# Shaping a minibinder for Allokutzneria Imm1

The binder covers a face of the Allokutzneria immunity protein Imm1 that is built from β-strands and bordered by loops and a helical segment. Acidic side chains lie among aromatic and aliphatic ones across this surface.

Imm1 sequence: MVVELNAYYDFEHGKEPARVTSEEQLAAILEEVRRTRKAALVELLPADNPAAATLDVGFCEDRGVVWYSGPDHESCYSHNPDANATGEAKPVLYYYMTSDTEYPASAEIPAADVITAAREYMRTGGRRPTAIAWYEAD

Starting minibinder, 92 residues: NEAELLRRLLDRFAEAAEAIAEIHRRNRGSKRRLTSEELDGIVFGGESGEELLKEVLANPTVKSLLYRFRHLASSPNFTLEEAEEFVARYRR

All structures and binding outcomes described here are computed rather than measured. The binder meets Imm1 through helices 4 and 5, the loop between them, and R33 in an earlier loop. Each variant is made from the working design, the best so far, and compared with it. Residues belong to the binder unless marked as the target's.

## 1. P60R + R92Q

P60R + R92Q ranks far higher than the start and becomes the working design. On helix 4, R60 rests against target P71, as the proline does. At the C terminus, R92 grazes target G14 and K15, whereas Q92 has no lasting contact. Removing a positive charge near that lysine may help, though neither replacement is tested alone. Elsewhere, R33, L65 and Y67 gain packing against target D100, A51 and W67, respectively.

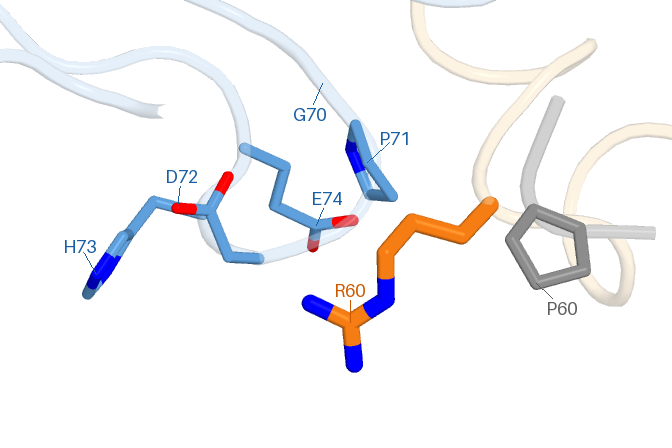
P60R, with the old side chain in gray, the new one in orange and target residues G70 through E74 in blue. The close-ups each come from a single predicted structure, whose polar contacts are dashed; the text counts only contacts that most of the models share.

## 2. S64Q + H71Y

The calculation strongly disfavors S64Q + H71Y, and the pair is dropped. On helix 4 of the working design, S64 hydrogen-bonds to target S69 and H71 lies against target W67 and T101. Both new side chains are larger and may crowd these sites, but the variant cannot be placed reliably on Imm1.

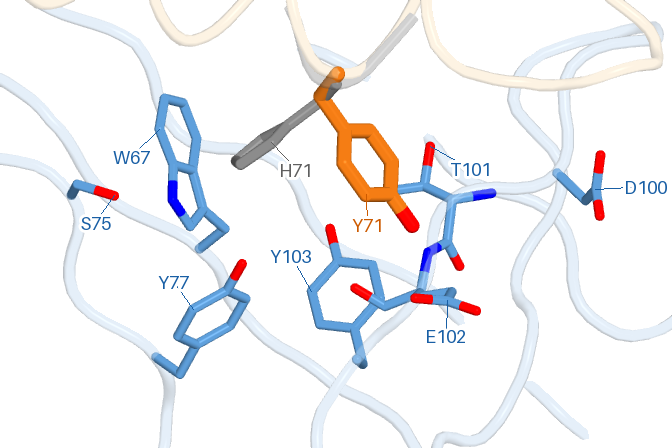
H71Y beside target W67, Y77 and T101, with the variant overlaid on the earlier pose.

## 3. Y67F + A88M + Y90L

Y67F + A88M + Y90L is predicted to bind much worse and is set aside. F67 lacks the hydroxyl that bonds to target E74. On helix 5, M88 adds bulk where alanine skims target G14, and L90 gives up a ring lying on target L45, P50 and A51. No dependable complex emerges to show which change matters.

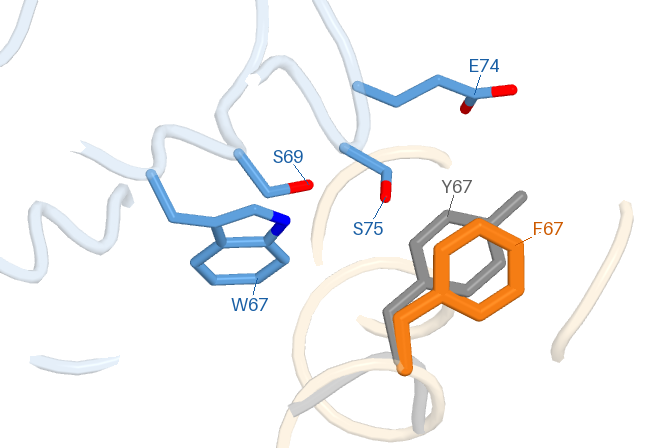
Y67F near target W67, E74 and S75, superimposed on the earlier pose.

## 4. R33K + Y67H

R33K + Y67H ranks far lower, leaving the working design unchanged. R33 forms salt bridges with target D100 and E102 and bonds to the former's backbone. Lysine keeps the charge but is less suited to bridging several acceptors, while H67 may fall short of target E74. Both explanations are inferences, since the variant's placement is uncertain.

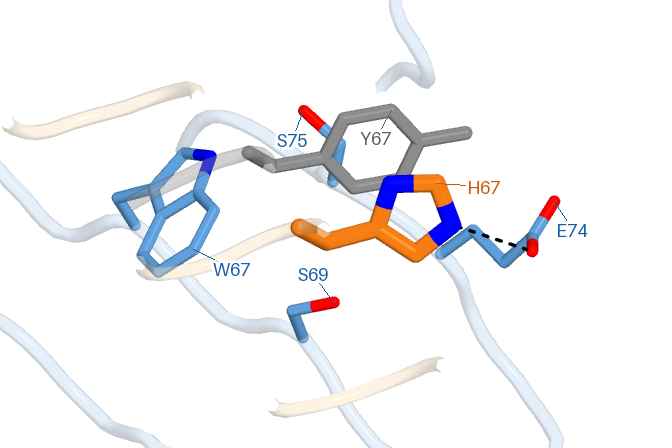
Y67H with target W67, S69, E74 and S75.

## 5. E85M + Q92T

E85M + Q92T is computed to be highly unfavorable and is not kept. On helix 5, M85 preserves the glutamate's packing against target F11, G14 and M97 but loses contact with target Y96, including a hydrogen bond. R33, Y67 and R68 also lose some packing. Neither residue at 92 holds a steady contact, so the missing bond is a plausible, though unisolated, cause.

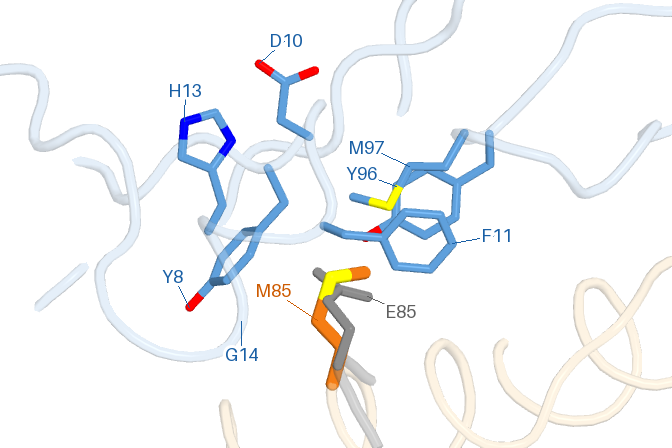
E85M among target F11, G14, Y96 and M97.

## 6. L65I + T79I

The calculation favors L65I + T79I, and both replacements carry forward. On helix 4, I65 touches target A51 just as leucine does. In the loop, T79 only brushes target T98, whereas I79 settles against target F11. This added hydrophobic contact may explain the pair's gain, which comes despite R33 losing its packing against target D100.

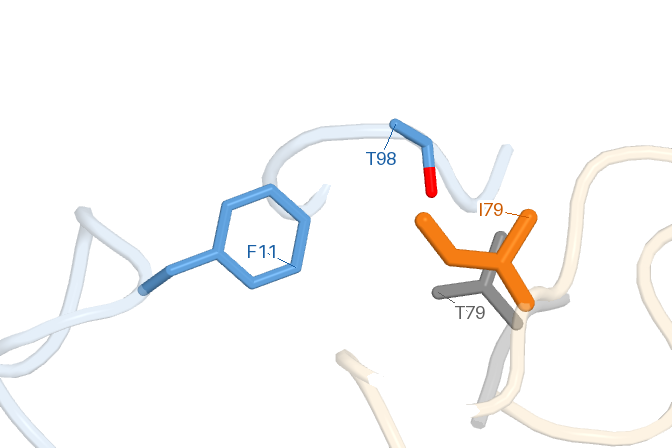
T79I with target F11 and T98.

## 7. A19R + H71R

A19R + H71R is predicted to bind better and becomes the working design. Position 19, on helix 1, makes no sustained contact either way. H71 has only marginal contact with target Y77 and T101, but R71 forms a salt bridge with target D56, lies along target W67 and T101, and hydrogen-bonds to target Y103. A long, flexible side chain appears to suit this site, although A19R may also contribute.

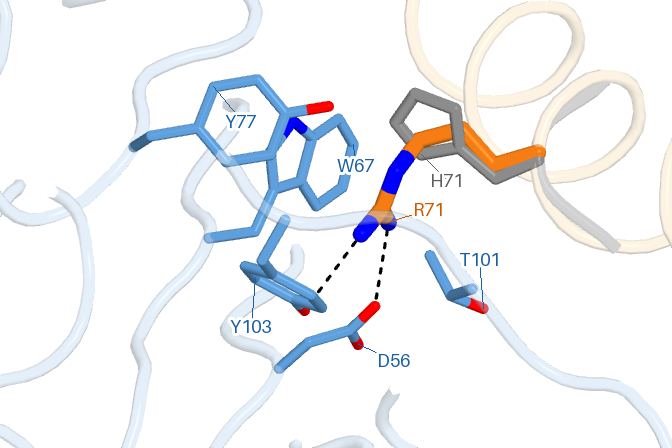
H71R among target D56, W67, T101 and Y103.

## 8. I65Y + R71F

With I65Y + R71F, the design ranks far lower, so I65 and R71 stay. Phenylalanine cannot supply arginine's polar links to target D56 and Y103, and Y65 puts a large ring where isoleucine meets target A51. Either ring might fit poorly, but the modelled complex is too uncertain to tell.

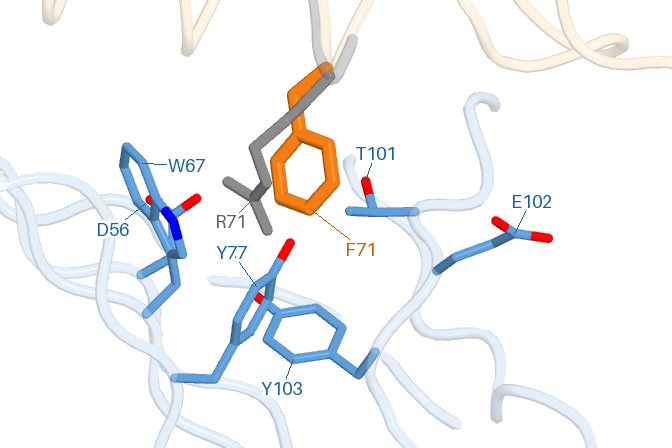
R71F near target D56, W67 and Y103, overlaid on the earlier pose.

## 9. L72Y + N77S + R89N

L72Y + N77S + R89N is strongly disfavored by the calculation and is discarded. R89 on helix 5 pairs with target E43, bonds to target Y96 and leans on target Y8 and L45, a span that short, neutral asparagine is unlikely to cover. S77 shortens a loop side chain that bonds to target D100, and Y72 adds bulk near target Y96. No reliable binding mode is found, and the effects cannot be separated.

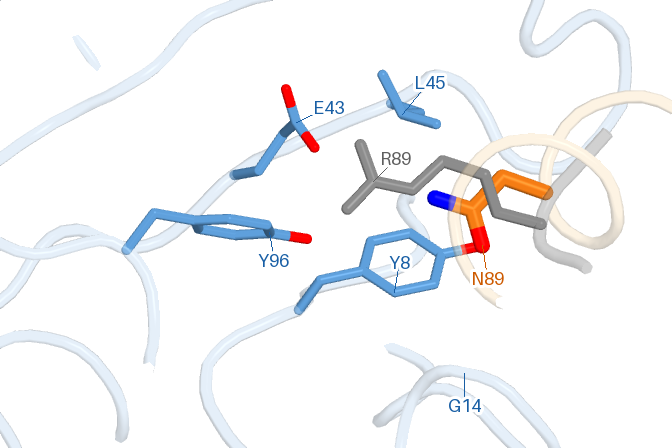
R89N with target Y8, E43, L45 and Y96.

## 10. R71I + S75K

Predicted binding is much worse for R71I + S75K, and neither is retained. The small loop residue S75 hydrogen-bonds to both the backbone and side chain of target D100. Lysine offers a complementary charge but may be too long for that arrangement, while I71 forgoes arginine's reach. The variant has no trustworthy pose in which to check either idea.

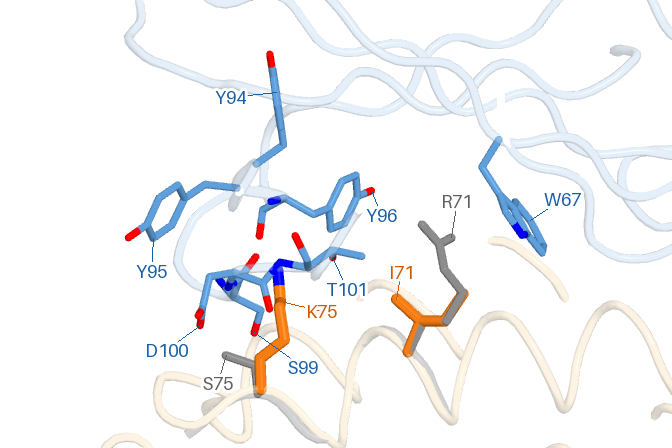
R71I + S75K near target W67, S99, D100 and T101, superimposed on the earlier pose.

## 11. R60P + Y67D + R71M

R60P + Y67D + R71M ranks higher, and all three enter the working design. The restored P60 lacks arginine's steady contact with target P71. D67 loses the hydrogen bond to target E74 and only grazes target W67 and S75. M71 still lies against target W67, without the polar links to target D56 and Y103.

Elsewhere, R33 regains packing against target D100 and L72 gains a backbone hydrogen bond to target S99, while E82 loses its bonds to the backbone of target T98 and S99. These changes, mostly losses, do not explain the gain. They do suggest that neither tyrosine at 67 nor a charge at 71 is essential.

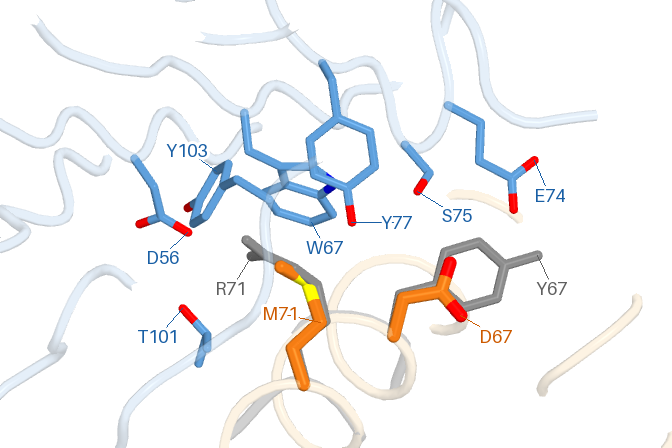
Y67D + R71M with target D56, W67, E74 and Y103.

## 12. R33Y + E85Q

R33Y + E85Q is computed to be very unfavorable and goes no further. Y33 still touches target D100 and E102, with a hydrogen bond to the former, but cannot form arginine's salt bridges. Q85 bonds to the backbone of target F11 and lets go of target Y96 and M97. Each replacement removes a charge, and either could account for the drop.

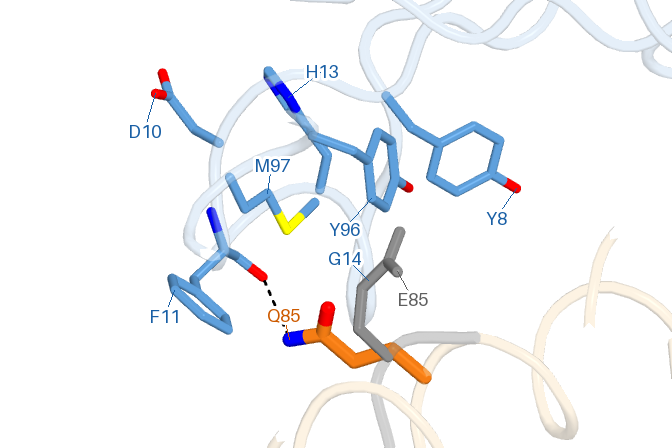
E85Q among target F11, G14, Y96 and M97.

## 13. K63N + M71L

The K63N + M71L variant ranks far lower and is rejected. On helix 4, N63 removes the charge that pairs with target E74. L71 remains hydrophobic but is shorter than methionine and branched, so it may meet target W67 less well. The variant's position on Imm1 is unresolved, leaving both ideas tentative.

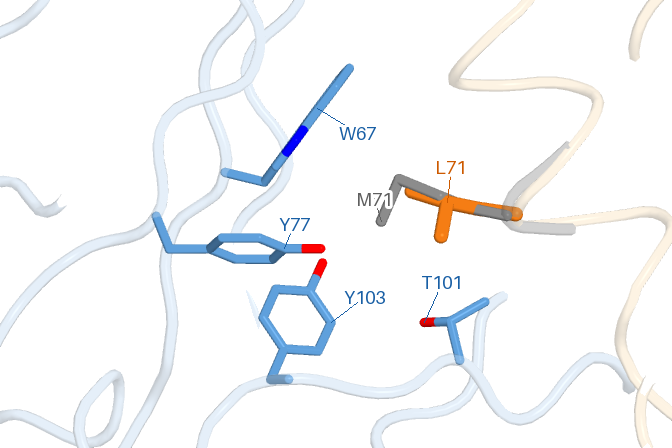
M71L beside target W67, Y77, T101 and Y103, overlaid on the earlier pose.

## 14. K63M + R68H

The calculation heavily disfavors K63M + R68H, so the working design stands. R68 on helix 4 lies against target W67 and forms salt bridges with target E43 and D56, while K63 pairs with target E74. Methionine and the shorter, mostly neutral histidine probably leave these acids without partners, although no convincing complex is obtained.

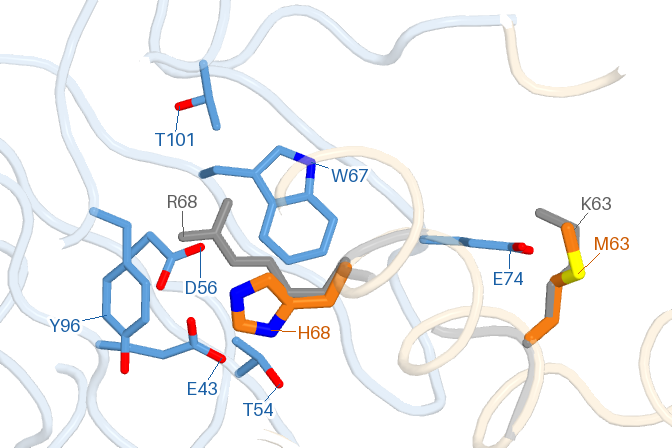
K63M + R68H near target E43, D56, W67 and E74, superimposed on the earlier pose.

## 15. R26E + E85M

R26E + E85M is predicted to bind worse and is not adopted. Position 26 on helix 1 has no persistent contact before or after. M85 adds contacts with target Y8 and H13 but again loses target Y96, and A88 and R89 disengage from target G14. The extra packing seems not to make up for glutamate's hydrogen bond, though the charge reversal at 26 may also count.

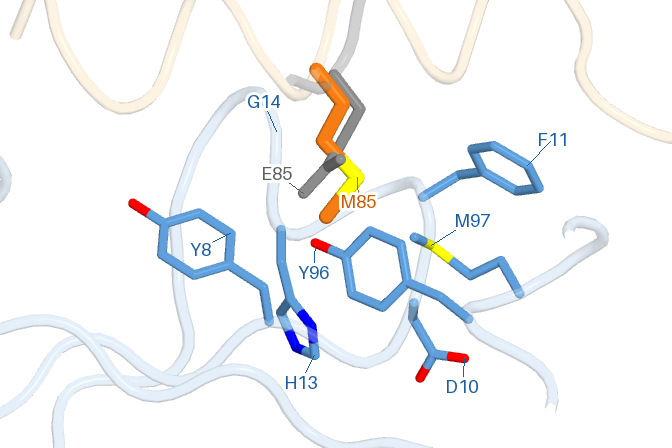
E85M with target Y8, F11, H13 and Y96.

## 16. R89A + Q92N

R89A + Q92N ranks far lower and is left out. A89 retains none of arginine's contacts with target Y8, G14, E43 and Y96, and N92 loses a faint contact with target G14 and K15. The binder also adopts a different pose, which suggests that R89 helps hold helix 5 in place.

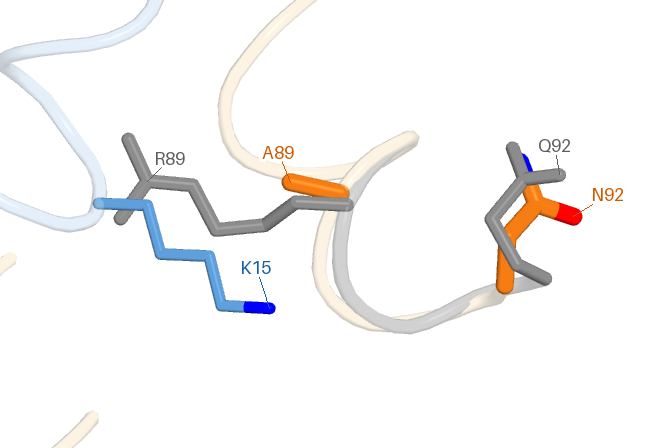
R89A + Q92N with target K15, the old binder overlaid on the new pose.

## What Imm1 wants from a binder

The best design overall is variant 11, which differs from the start by A19R + L65I + Y67D + H71M + T79I + R92Q. It ranks far higher than the start, and its interface is predicted with confidence.

Final sequence: NEAELLRRLLDRFAEAAERIAEIHRRNRGSKRRLTSEELDGIVFGGESGEELLKEVLANPTVKSILDRFRMLASSPNFILEEAEEFVARYRQ

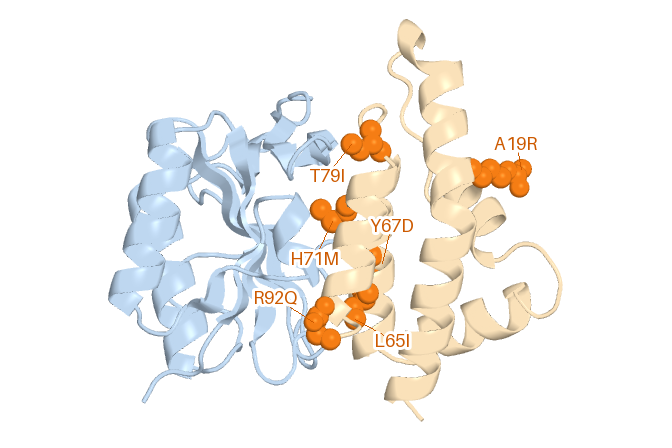
The final complex, with Imm1 in pale blue, the binder in pale orange and side chains that differ from the start as orange spheres.

Every variant combines replacements, so preferences at single positions are inferences. The predictions favor long basic side chains facing the target's acids: R33 at target D100 and E102, K63 at target E74, R68 at target E43 and D56, and R89 at target E43. They also favor keeping the compact polar S75 and N77 beside target D100, and E85 bonded to target Y96.

Nonpolar contacts complete the modelled interface, with I79 on target F11, I65 on target A51 and Y90 over target L45, P50 and A51. At 71, beside target W67, the favored variants carry flexible methionine or arginine, while those introducing tyrosine, phenylalanine, isoleucine or leucine rank far lower. The calculations also argue against removing the basic anchors, neutralizing E85, or adding bulk at 64, 65, 72, 75 and 88.